# Nanobody variants against a UBP-type domain

The nanobody covers a mixed surface on its target, a UBP-type domain-containing protein. The site takes in a loop near the N-terminus, a short helix with hydrophobic and charged side chains close together, a strand histidine and a second, polar helix. All structures and outcomes here are computed rather than measured, with each effect on binding inferred from how the interface scores in a predicted complex.

Target sequence: MSECPHVLDLPRPEPERLSDTCLVCRAEGTHPVQLRICLTCGHVGCCDSSPGRHASHHSQQEGHPVMRTLEHGESWRWCFADGSIV

Starting nanobody: EVQLLESGGGEVQPGGSLRLSCAASGFTFSKAIHSWYRQAPGKQREWVSTIYDDGEADYAESVKGRFTISRDNAKNTLYLQMSSLRAEDTAVYYCATDILRRILGRLRLFRYWGQGTLVTVKP

A model of the two together, with the target as the first chain:
Amino acid sequence: MSECPHVLDLPRPEPERLSDTCLVCRAEGTHPVQLRICLTCGHVGCCDSSPGRHASHHSQQEGHPVMRTLEHGESWRWCFADGSIV
Amino acid sequence: EVQLLESGGGEVQPGGSLRLSCAASGFTFSKAIHSWYRQAPGKQREWVSTIYDDGEADYAESVKGRFTISRDNAKNTLYLQMSSLRAEDTAVYYCATDILRRILGRLRLFRYWGQGTLVTVKP
Repeated sequence: MSECPHVLDLPRPEPERLSDTCLVCRAEGTHPVQLRICLTCGHVGCCDSSPGRHASHHSQQEGHPVMRTLEHGESWRWCFADGSIV
Repeated sequence: EVQLLESGGGEVQPGGSLRLSCAASGFTFSKAIHSWYRQAPGKQREWVSTIYDDGEADYAESVKGRFTISRDNAKNTLYLQMSSLRAEDTAVYYCATDILRRILGRLRLFRYWGQGTLVTVKP
């Protein structure tokens, strides 16, 4: 599998999360099912199974294509631009 | 334009106290979520405390019981009252604000940072 070019552009070290939960969910009164962290800036958003889909919205709004799951015991990364685990 | 200006940093002895202030302008202060972060030399920036728009506050375990976040909505000012200071509290302290704006039908979160104020705890 070839390297995703968006992963190559990520900051090192990975950003610290900017919040413990999805703040947009809190503001909208919606429930996050699972959380994701943006690997460009540390933004925390809810997954696409959540009513808010705030991680994917953040990716669209900011142009930050790569996120990591924040689920316990999981470490995978997703690239919204490639549509794949990276 | 959004501006966040920290003040109140300085040198203090262990066990001492300081109050940090963050003067804010350019947004609706009472509707935003405000936080303090700190960065010690050679370390990543770490979260210290958050105060939400409803007044609820959360703290990192390392500062719980010693630090108190508060805000004065009439003065557009965020505070961090620090007491029982220790050497490990030495850091540049930053205020941060999360502002929600509706753009094209969606809420978008904007994070803003102050410039930082240095706190040094010296024996």

Numbering runs sequentially along each chain and follows no antibody scheme. Each variant is compared with the parent sequence, meaning the best design up to that point. Mutations are always in the nanobody.

## 1. D98→L/L100→N

In CDR3, D98 rests against target L23, and L100 against target V24 and A27. The calculation disfavors the pair of mutations. No reliable binding pose emerges. Asparagine may suit this hydrophobic patch poorly, but its effect cannot be separated from that of L98.

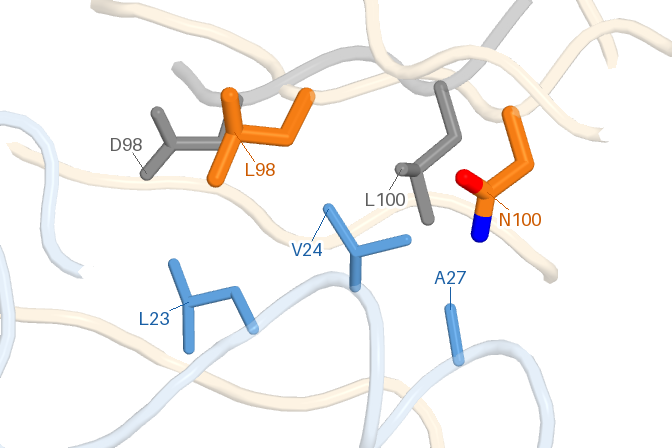
D98→L/L100→N is shown by target L23, V24 and A27, with old side chains gray, new ones orange and target residues blue. Each close-up shows one of several predicted models, with close polar atoms joined by dashes; the discussion ignores those that don't recur across predictions.

## 2. R108→H

CDR3 residue R108 lies against target Q61, hydrogen-bonds to its backbone and forms a salt bridge with target E62. Predicted binding is reduced with histidine, and the pose becomes uncertain. Being shorter and mostly neutral, histidine probably cannot replace the long, charged arginine.

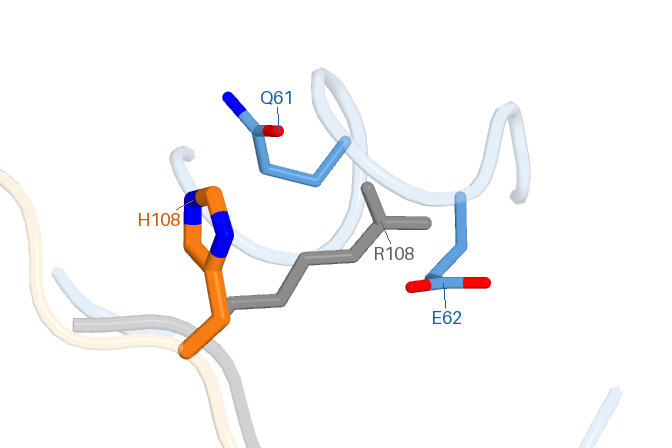
R108→H is shown with target Q61 and E62.

## 3. L107→S/R108→Y

These CDR3 neighbors span the two helices, with L107 touching target V24 and E28 and R108 engaging target Q61 and E62. The variant scores below the parent sequence and cannot be placed with confidence. Serine gives up hydrophobic surface and tyrosine gives up charge, so either could be responsible.

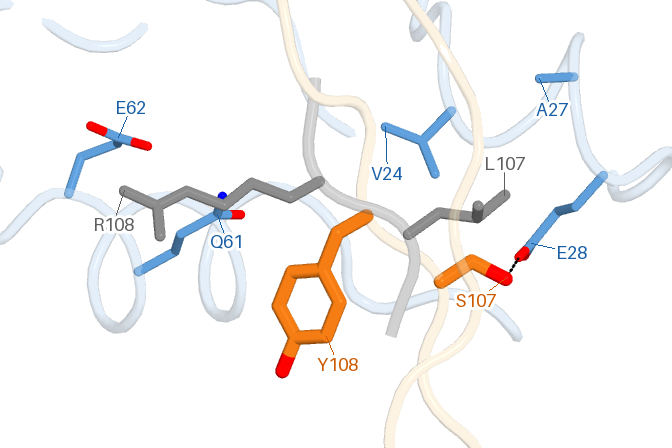
L107→S/R108→Y is shown with target V24, A27, E28, Q61 and E62.

## 4. Y52→R

Y52 in CDR2 leans on target R26. Arginine here is predicted to be harmful. The model offers no dependable contacts, but a positive charge beside the target's arginine is plausibly a poor substitute for an aromatic ring.

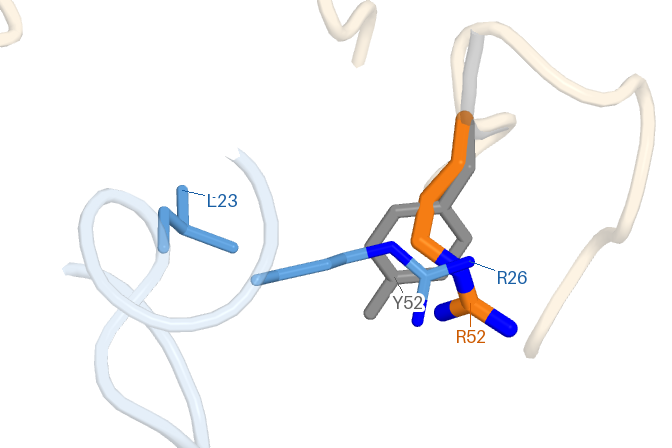
Y52→R is overlaid on the parent pose near target L23 and R26.

## 5. R106→H

R106 in CDR3 contacts target H57 and hydrogen-bonds to target Q60. The mutation is predicted to diminish binding, and it leaves the pose unresolved. Histidine may be too short to reach the polar helix as arginine does.

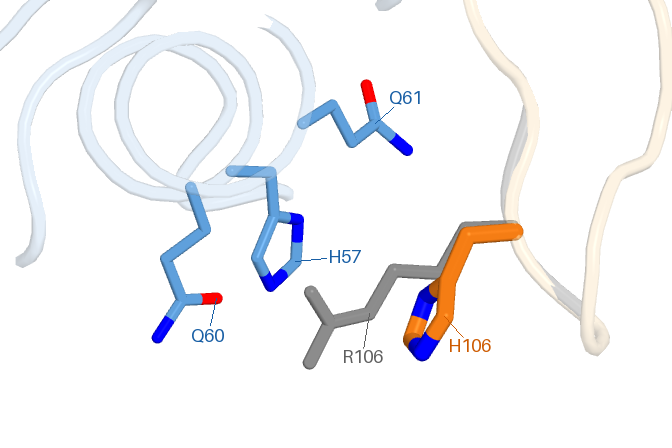
R106→H is shown with target H57, Q60 and Q61.

## 6. R106→N/R108→Q

Together these arginines engage target H57, Q60, Q61 and E62. Replacing them with amides is disfavored by the calculation, which yields no trustworthy complex. Amides can still form hydrogen bonds, so the result suggests that length or charge also matters at one or both positions.

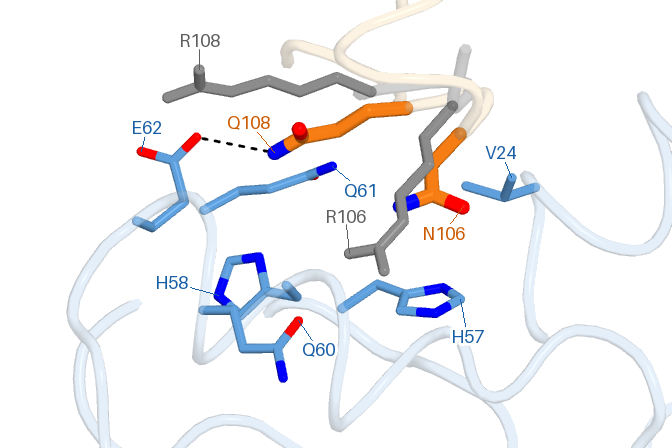
R106→N/R108→Q is shown with target residues including H57, Q60, Q61 and E62.

## 7. R108→S/R111→K

R108 meets target Q61 and E62, while R111, later in CDR3, lies against target L18 and hydrogen-bonds to its backbone. Predicted binding is reduced, with no well-defined pose. Losing R108 could be enough to explain this, as in variant 2, so the effect of K111 remains unknown.

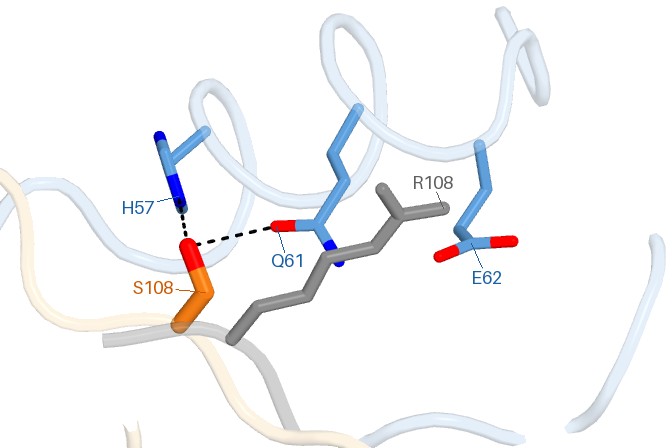
R108→S is shown with target H57, Q61 and E62.

## 8. L109→I

L109 in CDR3 sits against target L23 and H43. The isoleucine variant scores below the parent sequence, and its placement is unreliable. The two side chains match in size and are both hydrophobic, so shape is the likely cause: isoleucine branches closer to the backbone.

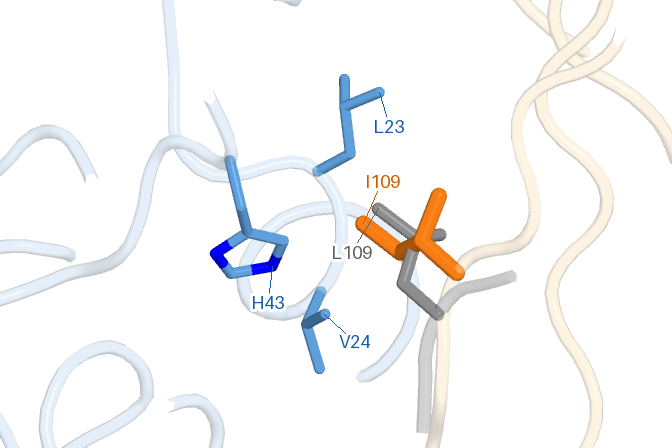
L109→I is shown with target L23, V24 and H43.

## 9. Y52→Q

Glutamine replaces the CDR2 tyrosine that rests on target R26. This is predicted to diminish binding, and no clear pose is found. Since a neutral replacement falls short as well as a positive one, loss of the ring is a likelier common cause than charge repulsion.

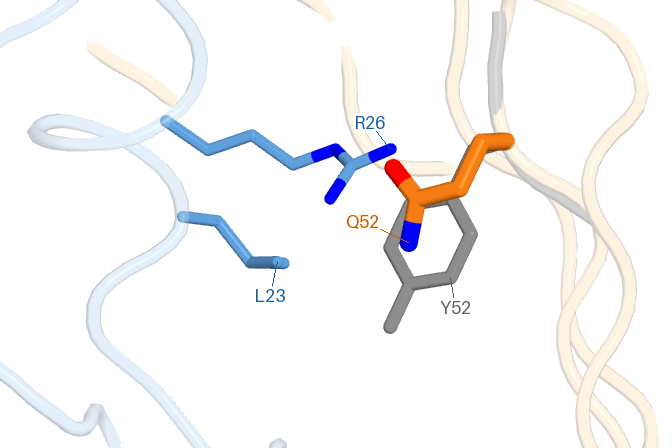
Y52→Q is overlaid on the parent pose near target L23 and R26.

## 10. I33→F

I33 in CDR1 touches target L23. With phenylalanine, predicted binding is improved, and this variant becomes the parent sequence.

F33 keeps the contact with target L23 and extends to R26 and A27. The broader ring probably helps by covering more of the short helix. Elsewhere, the nanobody's framework residue W47 now meets target D20, while its L100 loses touch with target V24.

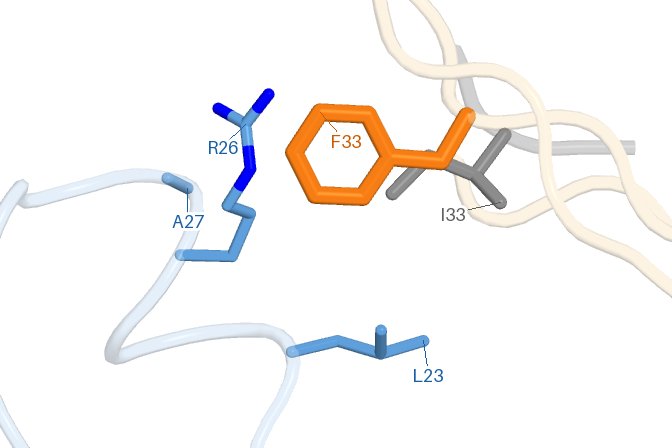
I33→F is shown with target L23, R26 and A27.

## 11. Y52→E

Glutamate takes the place of the tyrosine lying against target R26. The variant scores far below the parent sequence, without a credible pose. Although glutamate could in principle pair with arginine, the nanobody's D54 already does so. Taken together, the mutations at 52 suggest that the flat tyrosine ring matters more than either charge.

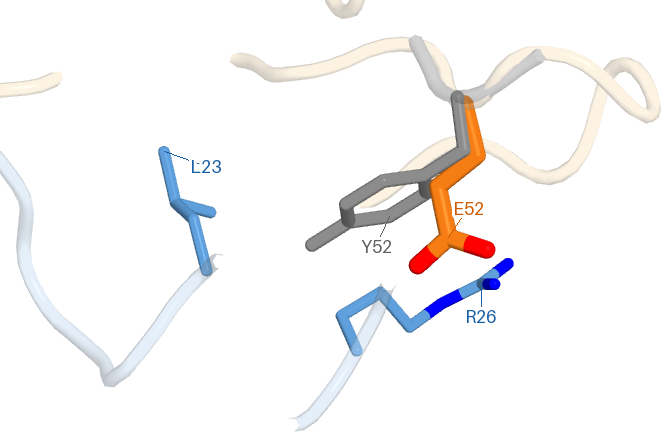
Y52→E is overlaid on the parent pose near target L23 and R26.

## 12. L100→F

In the current parent sequence, L100 contacts target A27. Phenylalanine is predicted to boost binding greatly, and it is carried forward alongside F33.

The ring spreads over target L23, V24 and A27, and the nanobody's R102 gains a salt bridge with target E28. Fuller coverage of the helix's hydrophobic face is the likely benefit, perhaps aided by the new charge pair.

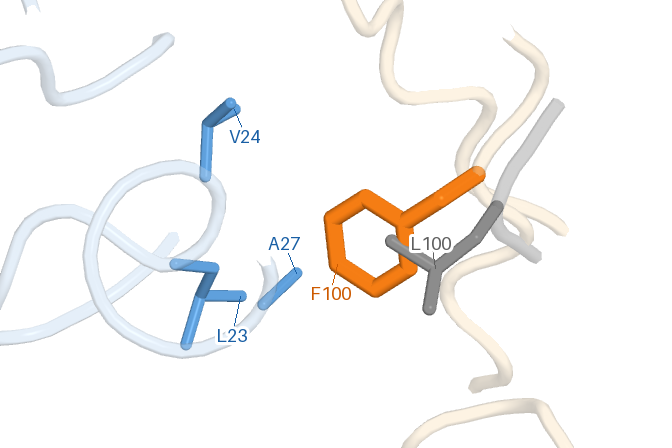
L100→F is shown with target L23, V24 and A27.

## 13. F100→M

Methionine replaces the ring that covers target L23, V24 and A27. Predicted binding is sharply reduced. M100 reaches only target A27, and the bridge from nanobody R102 to target E28 disappears. Hydrophobicity alone seems insufficient here, since flexible methionine, like leucine, covers less of the patch than the rigid ring.

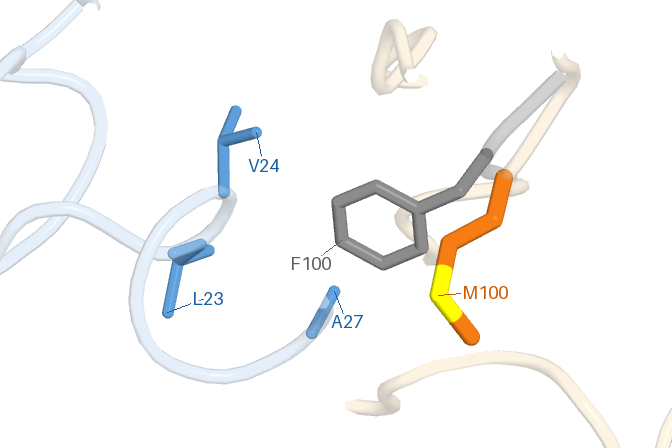
F100→M is shown with target L23, V24 and A27.

## 14. Y52→E/F100→I

Both rings face the short helix, Y52 at target R26 and F100 at target L23, V24 and A27. The calculation strongly disfavors this combination and gives no dependable geometry. Y52→E already carries a large penalty alone, so any added cost of isoleucine cannot be read from this variant.

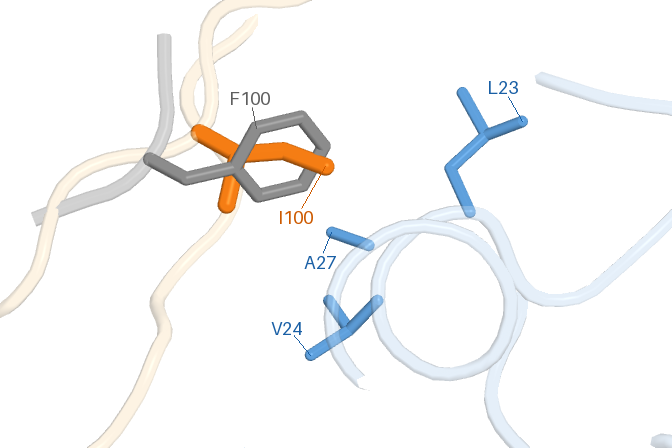
F100→I is shown with target L23, V24 and A27.

## 15. F33→D/F100→Y

F33 contacts target L23, R26 and A27, while F100 covers target L23, V24 and A27. The double mutation is predicted to be very harmful, and the pose is uncertain. Aspartate puts a charge beside hydrophobic surface, and tyrosine adds a hydroxyl that may be costly to bury. Neither mutation is tested alone.

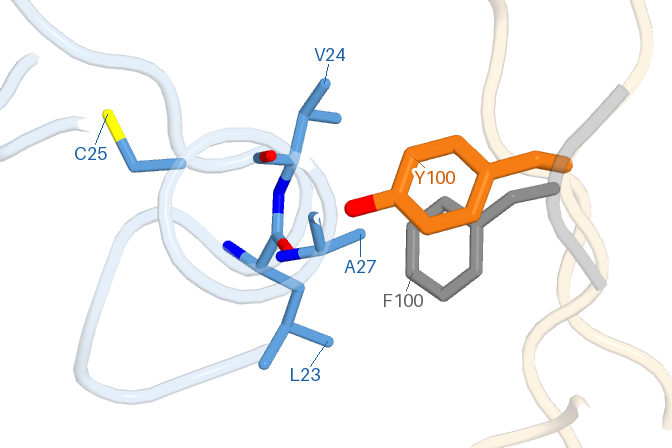
F100→Y is overlaid on the parent pose near target L23, V24, C25 and A27.

## 16. D98→F

D98 sits against target L23 near the start of CDR3. With phenylalanine there, the design scores below the parent sequence.

F98 still touches target L23. In the nanobody framework, Y37 gains contact with target L18 and Q44 hydrogen-bonds to the backbone of target E14. Meanwhile, nanobody R111 loses its hydrogen bond to the backbone of target L18. These mixed changes do not clearly explain the result, though a bulky ring might crowd the base of CDR3.

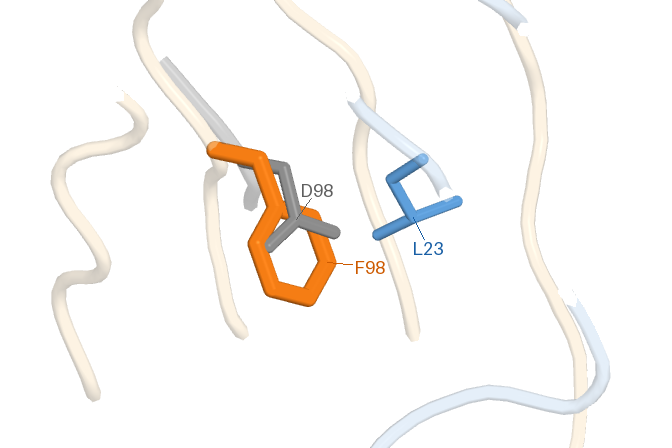
D98→F is shown with target L23.

## 17. D98→S/R102→K

D98 touches target L23, and R102, also in CDR3, forms a salt bridge with target E28. This pair of mutations is favored by the calculation, and both are kept.

S98 only grazes target L23, and K102 has no lasting contact with the target. Nanobody W47 gains contact with target L18. Its Y37, Q44 and R111 change as in variant 16, so those shifts alone cannot explain the gain. A small, neutral residue may sit more easily beside the target's leucine than a charged or bulky one, but neither mutation can be credited separately.

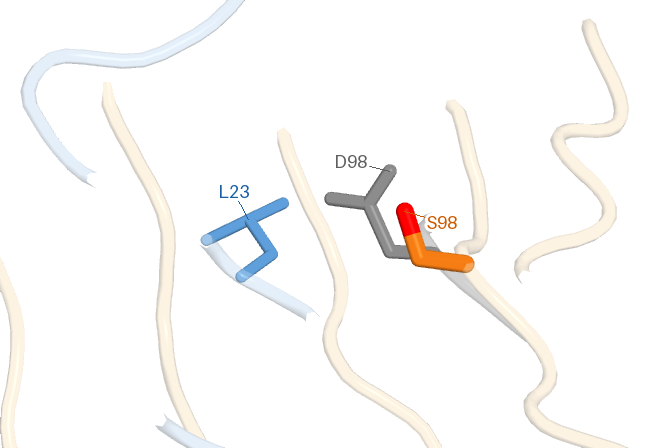
D98→S is shown with target L23.

## The resulting design

Variant 17 is the best overall. It carries I33→F/D98→S/L100→F/R102→K, scores far above the starting nanobody and has a confidently predicted interface.

Final sequence: EVQLLESGGGEVQPGGSLRLSCAASGFTFSKAFHSWYRQAPGKQREWVSTIYDDGEADYAESVKGRFTISRDNAKNTLYLQMSSLRAEDTAVYYCATSIFRKILGRLRLFRYWGQGTLVTVKP

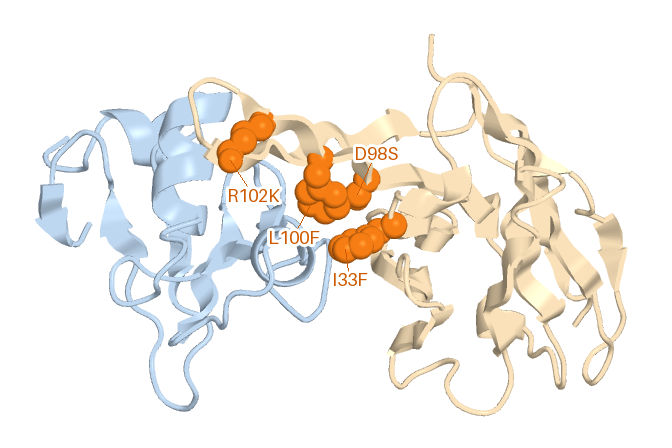
The whole final complex is shown with the target pale blue, the nanobody pale orange and the side chains that differ from the start as orange spheres.

## What this target wants from a binder

The predictions favor aromatic cover for the target's short helix. Phenylalanines at nanobody positions 33 and 100 together span target L23, V24, R26 and A27, with the larger gain coming at 100. Leucines at 107 and 109 line the same helix. Target R26 is best met by tyrosine at 52, with nanobody D54 and E56 supplying salt bridges in the final model.

At the polar helix, the calculations prefer long, positive arginines at 106 and 108, which reach target H57, Q60, Q61 and E62. The target's N-terminal loop is covered by nanobody Y37, Q44, W47, R111 and W113, largely around target L18, although none of these positions is tested alone. Serine at 98 with lysine at 102 is favored as a pair, so the salt bridge to target E28 appears dispensable.

The predictions argue against polar or charged replacements for Y52, shortening R106 or R108, isoleucine at 109, an aliphatic side chain in place of F100, and a bulky ring at 98.